The target is a Mediator complex subunit from Anaeramoeba flamelloides, or possibly one domain of it. Its binding site is mostly helical, with hydrophobic side chains bordered by charged ones.

Target sequence: MSISSEKEDLVLPLLEELETTFNKCLFIISGNEQKENFREQTKLVKEHIQTFVKTSKLIDKELILVKIKSSNEKSNYELQNEVEQLKKGIENKEKLINNANELLSKWDRILTEKNQDNLQLINEF

The starting binder, 88 residues long, meets this site with two helices: MSEKLEKKYKKYKKVLLKLRKRASKALKELAKKKSSSSDESEEEEEKREELIELFSDMIDASDDVIEELEELLEEAEEEERRRRRRRR

Predicted complex (target, then binder):
């Protein structure tokens, strides 16, 4: 199941909540509050600002989790690169061994042929 | 550390900077309304002082998130510089 879309937008809704909460604070302050209780108005703004701060801490927590995940991914990425380099090294060594075996086989054939050629020359002359 | 993540964090930072600027303006307006202390309304002074503290708390909370975003962006830029140097 692909989870990247679920996780990527956890912060965006919280940011929208921050904007909404801030706008509510400004609306209360700028509104016509002459007939309303000033203490009730301040209490509402206080509640909204406390929500703003709480939401900001949730965003901070999510960003810290992203930092921790990124650090873990970087470590995994470095290990995967090391494994890939080791695999290439093994492939290169296998290639060298095969080439050496082919070369030794060719030399063995050449020496065997030259030995037979020398024996033929002696016997014919 | 992908370009998509870096672009997303820049967008988040931009939103928060706008909110911080608006909150700072609201704080300055509250401070400019030097209480008409000739009115001698202690309730109005207390309300204004409480609102100033609350908007300060909002700015501080926004700054904390902005700081975290800046650290994430700086790490992404530093990693990109390391990749380019390894290819030289």
């Amino acid at each position: 199941m692909s989870i990247s879309s679920e996780k990527e937008d956890l912060v965006l809704p919280l940011l929208e909540e921050l904007e909404t909460t801030f706008n509510k604070c400004l609306f209360i302050i700028s509104g016509n509050e002459q007939k309303e209780n000033f203490r009730e108005q301040t209490k509402l703004v206080k509640e909204h600002i406390q929500t703003f701060v709480k939401t900001s801490k949730l965003i901070d927590k999510e960003l810290i989790l992203v930092k921790i995940k990124s650090s873990n991914e970087k470590s995994n990425y470095e290990l995967q690169n090391e494994v890939e380099q080791l695999k290439k090294g093994i492939e290169n060594k296998e290639k060298l061994i095969n080439n050496a075996n082919e070369l030794l086989s060719k030399w063995d054939r050449i020496l065997t042929e030259k030995n037979q050629d020398n024996l033929q020359l002696i016997n014919e002359f | 550390m992908s370009e998509k993540l870096e672009k997303k964090y820049k967008k988040y930072k931009k939103v928060l900077l706008k909110l911080r600027k608006r909150a700072s303006k609201a704080l300055k307006e509250l401070a400019k309304k030097k209480s008409s202390s000739s009115d001698e309304s202690e309730e109005e002074e207390e309300k204004r002082e409480e609102l100033i503290e609350l908007f300060s708390d909002m700015i501080d909370a926004s700054d904390d998130v902005i700081e975290e975003l800046e650290e994430l962006l700086e790490e992404a830029e530093e990693e990109e510089r390391r990749r380019r140097r390894r290819r030289r």

All structures and binding outcomes here are computed, not measured. Each variant is compared with the parent, the best design so far, and its changes carry forward only if it improves on that parent.

## Variant 1: L54F

The L54F variant looks like a worse binder than the parent in the prediction. Leu54, on the binder's second helix, packs against target Lys46 and Ile49. Phenylalanine keeps both and reaches Val45, but binder Glu50 loses its salt bridge to Lys46. The rigid ring may fit less comfortably than leucine.

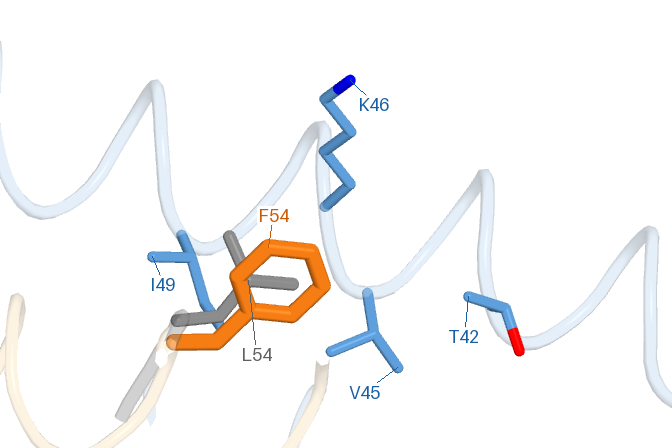
L54F beside target Val45, Lys46 and Ile49, with the old side chain gray, the new one orange and target residues blue. Only one of the repeated predictions is pictured each time, with dashes for its possible hydrogen bonds; a bond that most other predictions lack is treated as absent in the text.

## Variant 2: Y12G

The Y12G variant is predicted to bind about as well as the parent. Tyr12, on the first helix, covers target Val11, Leu12 and Leu15, whereas glycine only grazes Leu15. Binder Lys8 and Tyr9 pick up Leu12 and Val11, perhaps compensating.

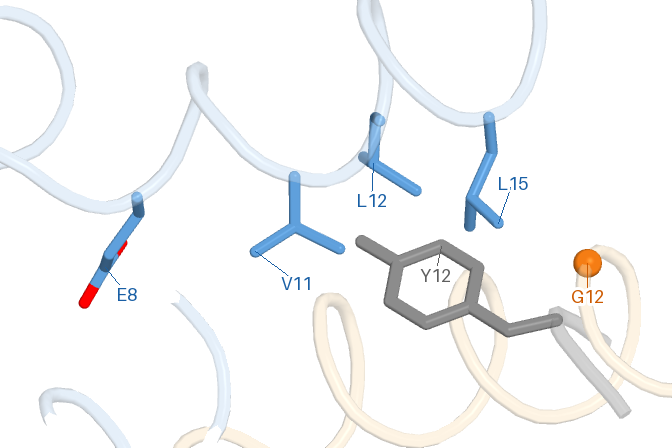
Y12G with target Val11, Leu12 and Leu15.

## Variant 3: E50Q/L51M/M58N/L69M

With E50Q/L51M/M58N/L69M, predicted binding suffers badly. Gln50 gives up the salt bridge to target Lys46, and Asn58 loses Ile49 while placing a polar amide against Phe22 and Phe52. Both new methionines retain the old contacts. Burying asparagine is plausibly costly, but no change is isolated.

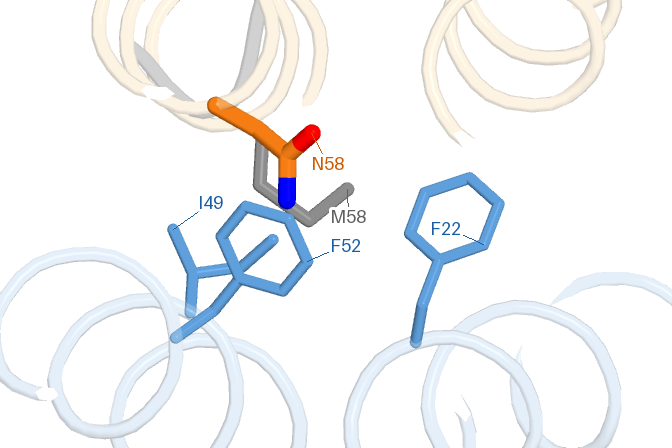
M58N with target Phe22, Ile49 and Phe52.

## Variant 4: L69I

The computed outcome of L69I is no real change in binding. Both isomers pack against target Leu63, suggesting that this contact tolerates either branching pattern.

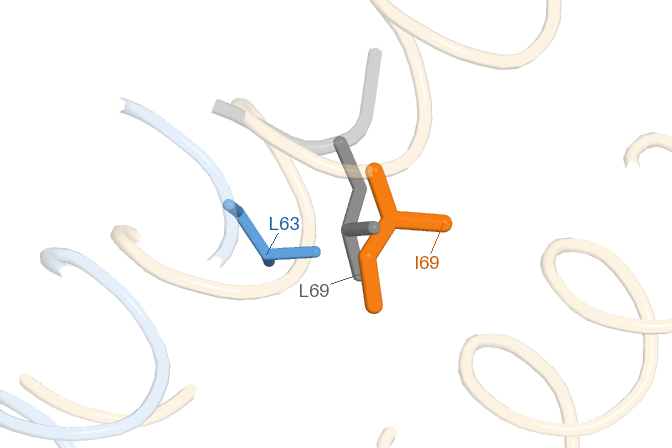
L69I with target Leu63.

## Variant 5: A26I/E46L/M58D/A61P

If the binder undergoes A26I/E46L/M58D/A61P, the complex is expected to form far less readily, and no reliable arrangement emerges. In the parent, Ala26 and Glu46 make little or no contact, Met58 sits against target Phe22, Ile49 and Phe52, and Ala61 meets Val53. A buried charge and a proline within a helix are both reasonable suspects.

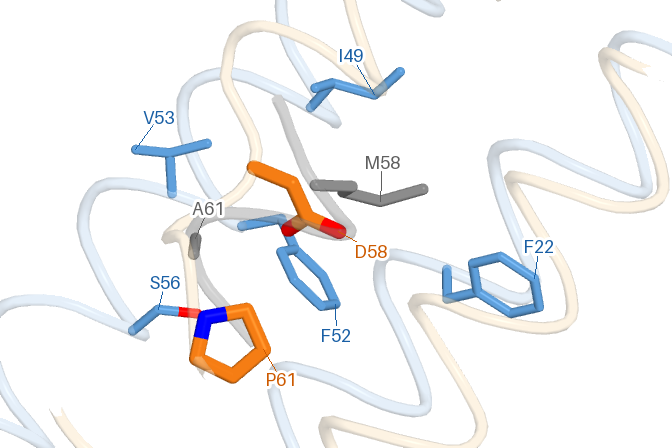
M58D and A61P laid onto the parent's pose, with target Phe22, Ile49, Phe52 and Val53.

## Variant 6: R48Y

The R48Y variant looks like a better binder in the prediction and becomes the parent. Neither side chain at this second-helix position holds a steady target contact, and binder Glu50 loses its salt bridge to target Lys46. The contacts do not explain the gain.

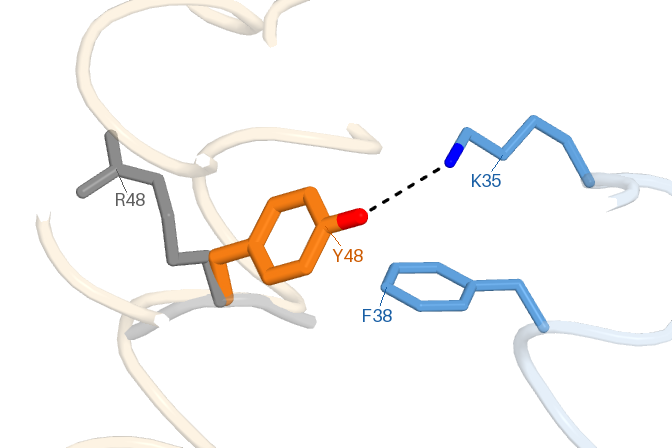
R48Y with target Lys35 and Phe38.

## Variant 7: M58A

The M58A variant is expected to bind about as well as the new parent. Alanine loses target Phe22 but still touches Ile49 and Phe52, so methionine's full length appears dispensable.

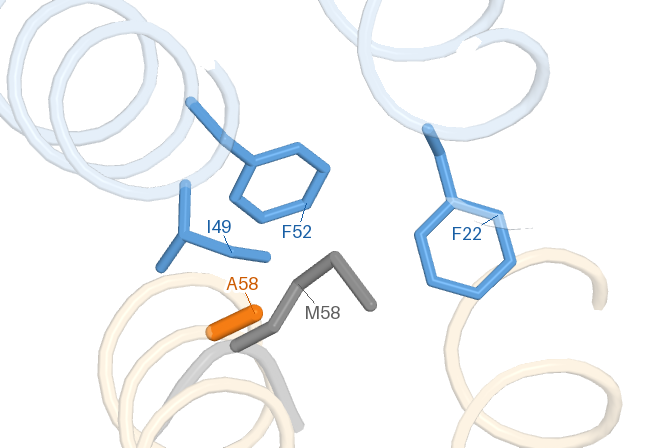
M58A with target Phe22, Ile49 and Phe52.

## Variant 8: L51Q

With L51Q, modelled binding is essentially unaffected. Leu51 packs on target Val45, while glutamine lies against Phe38 and hydrogen bonds to Thr42. The polar contact may offset the lost hydrophobic one.

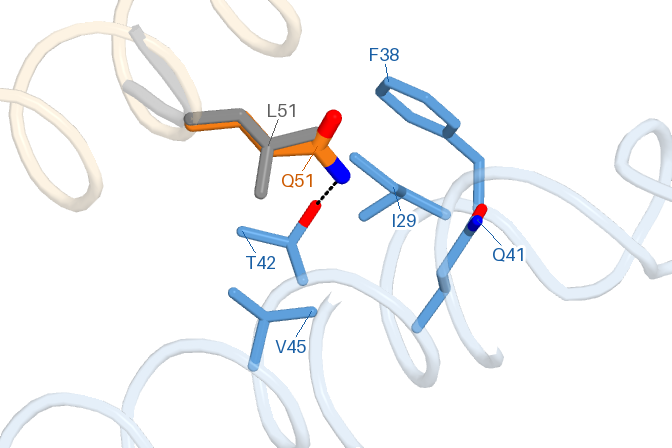
L51Q with target Phe38, Thr42 and Val45.

## Variant 9: V65N

The predicted outcome of V65N is no real change in binding. Asparagine keeps valine's contacts with target Ser56 and Ile59 and adds hydrogen bonds to the serine's side chain and backbone. These may only repay the cost of removing the amide from water.

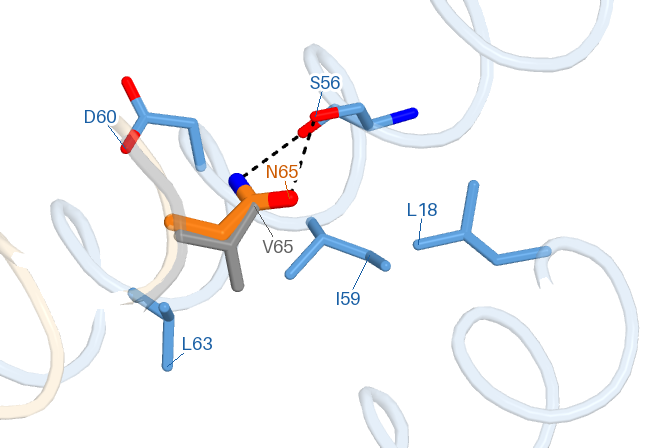
V65N with target Ser56 and Ile59.

## Variant 10: K47Q/M58Q/E68F/R82Q

With K47Q/M58Q/E68F/R82Q in place, the complex is predicted to form about as readily. Gln47 keeps target Phe38 and adds a hydrogen bond to Thr42, while Gln58 loses Ile49. Phe68 trades a salt bridge with target Lys67 for packing across Asp60, Leu63 and Ile64, and Gln82 removes a like charge near Lys74. Gains and losses may cancel.

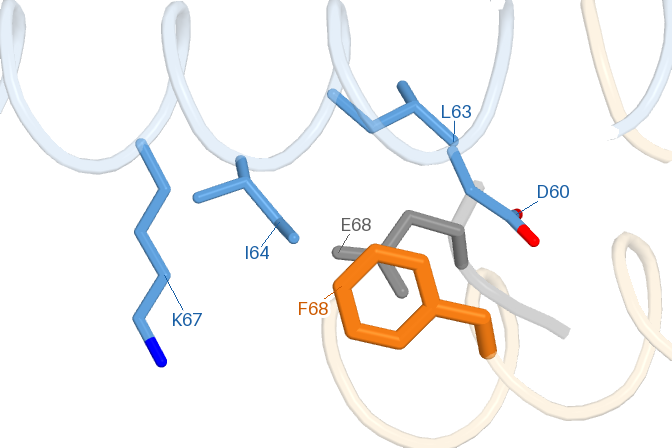
E68F with target Asp60, Leu63, Ile64 and Lys67.

## Variant 11: L16Q/L19G/L69I/E75D

The L16Q/L19G/L69I/E75D variant is modelled as a much worse binder. Binder Leu16 packs on target Leu15, and binder Leu19 on target Leu18, Glu19 and Phe22; their replacements hardly reach the target. L69I was neutral alone and Glu75 made only a glancing contact, so stripping the first helix of hydrophobic bulk is the likeliest cause.

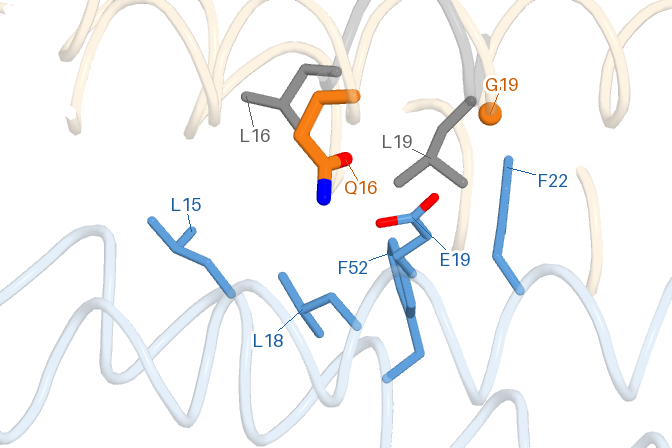
L19G and L16Q with target Leu15, Leu18, Glu19 and Phe22.

## Variant 12: L19F

The L19F variant is predicted to bind less avidly than the parent. Phenylalanine touches the same target residues as leucine: Leu18, Glu19 and Phe22. The contacts alone give no reason for the loss, though the ring may be too bulky.

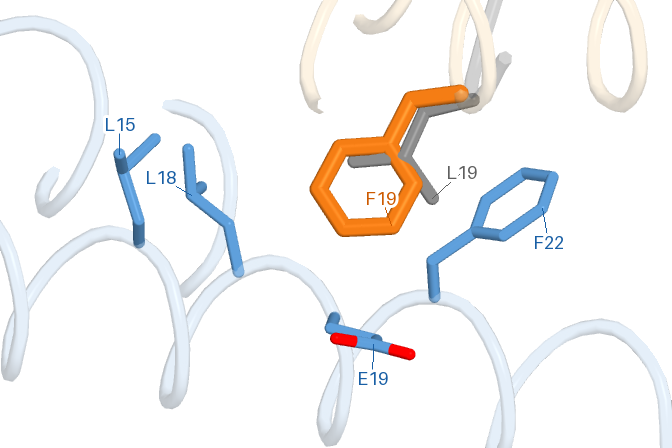
L19F with target Leu18, Glu19 and Phe22.

## Variant 13: E50R

With E50R, computed binding holds steady. In this parent Glu50 rests against target Thr42, whereas arginine sits near the similarly charged Lys46. Surrounding water may soften that repulsion.

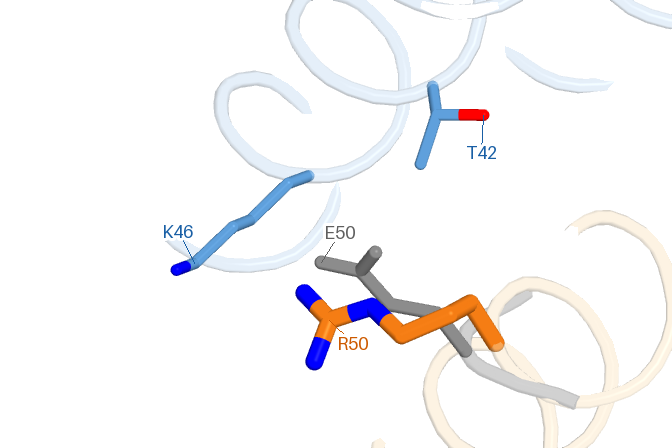
E50R with target Thr42 and Lys46.

## Variant 14: A23W/L51R/L54I/V65Y

The predicted outcome of A23W/L51R/L54I/V65Y is a large loss of binding, with no dependable placement on the target. In the parent, Ala23 meets target Phe22, Leu51 meets Val45, Leu54 meets Lys46 and Ile49, and Val65 meets Ser56 and Ile59. Large rings replacing small residues could force the helices away, but the four effects cannot be separated.

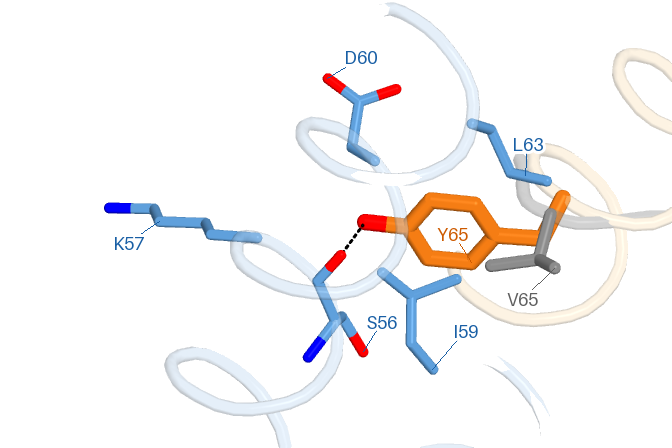
V65Y with target Ser56, Ile59, Asp60 and Leu63.

## Variant 15: A26W

If the binder undergoes A26W, the complex is expected to form about as readily. Binder Ala26 only brushes target Leu26, while tryptophan packs on Leu26 and Ile29. Binder Leu19 meanwhile loses target Leu18, so the extra packing may be offset elsewhere.

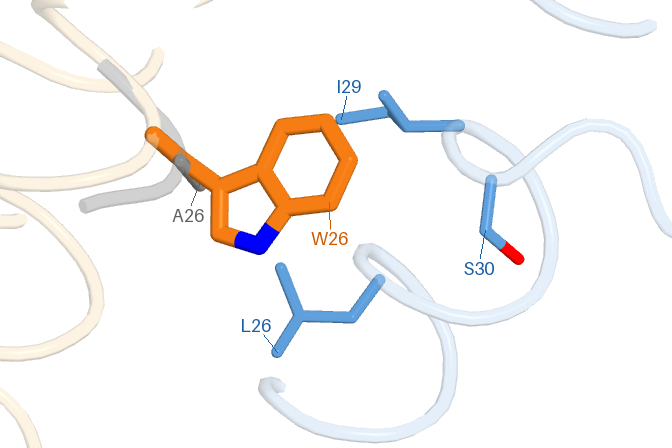
A26W with target Leu26 and Ile29.

## Variant 16: K8F

The K8F variant looks like a far worse binder in the prediction. Binder Lys8 lies loosely beside target Glu8 and Asp9. Phenylalanine packs on target Leu12 instead, while binder Leu16 and Leu19 lose target Leu15 and Leu18. The ring may shift the first helix, and losing a positive charge beside an acidic loop may add to the cost.

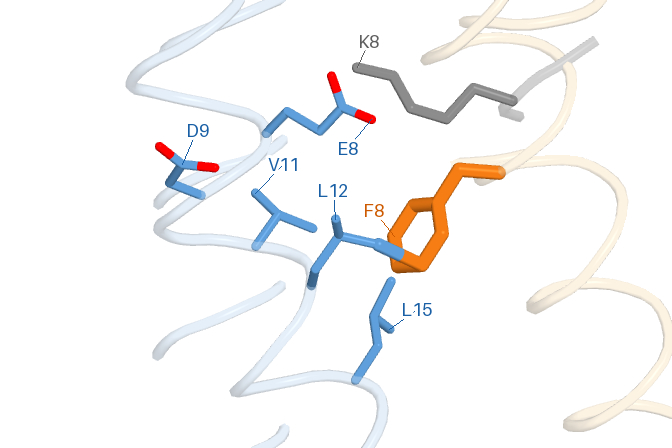
K8F with target Glu8, Asp9, Leu12 and Leu15.

## Variant 17: L19I/K47D/V65I/E68L

The L19I/K47D/V65I/E68L variant is predicted to bind more avidly than the parent, and its changes are kept. Ile19 exchanges target Leu18 for Phe52 while retaining Glu19 and Phe22. Asp47 stays against target Phe38, and Ile65 against Ser56 and Ile59. Leu68 gives up the Lys67 salt bridge and packs on target Asp60, Leu63 and Ile64. A closer aliphatic fit could explain the gain, though no single change can be credited.

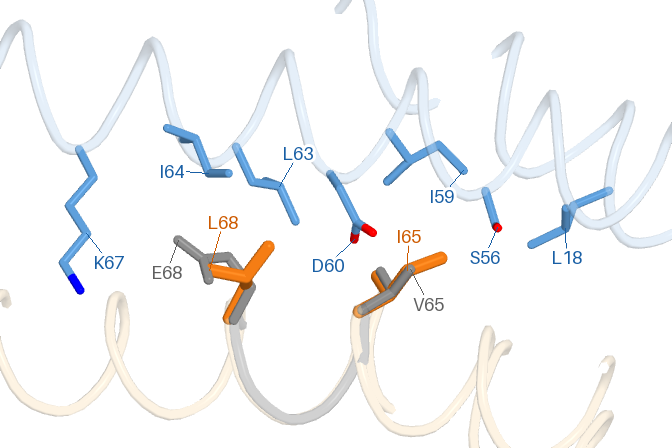
E68L and V65I with target Ser56, Ile59, Asp60, Leu63, Ile64 and Lys67.

## What the target wants

The best design overall carries L19I/K47D/R48Y/V65I/E68L and is predicted to bind better than the start: MSEKLEKKYKKYKKVLLKIRKRASKALKELAKKKSSSSDESEEEEEDYEELIELFSDMIDASDDIIELLEELLEEAEEEERRRRRRRR

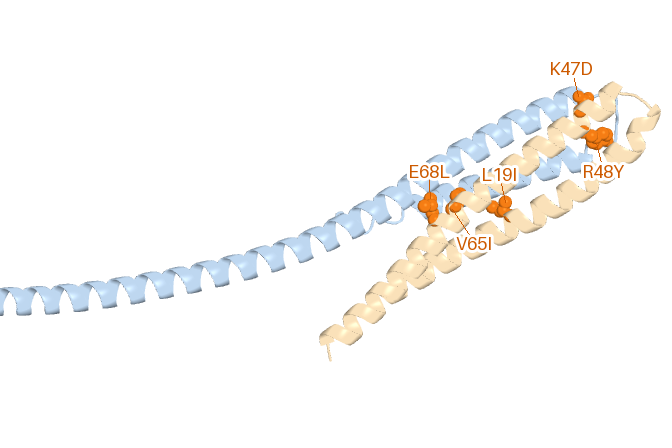
The final complex, with the target pale blue, the binder pale orange and side chains that differ from the start as orange spheres.

The predictions favor a largely hydrophobic face across both binder helices. On the first, Leu16 covers target Leu15, and a branched aliphatic residue at binder position 19 meets target Phe22. On the second, Leu54, Phe55 and Met58 surround target Ile49, while Ile65, Leu68, Leu69 and Leu72 cover the patch around target Ile59, Leu63 and Ile64. Tyrosine is favored at binder position 48, which touches target Phe38 in the final model, and lysine is worth keeping at position 8, beside the acidic loop.

Binder positions 12, 26, 50 and 58 each tolerate a very different side chain, and 51 and 65 accept amides that find a hydrogen-bond partner. The salt bridges from binder positions 50 and 68 appear expendable.

The predictions argue against phenylalanine at binder positions 8, 19 and 54. Less certainly, since these changes came in groups, they discourage removing hydrophobic bulk at 16 and 19, asparagine or aspartate at 58, proline at 61, and large rings at 23 and 65.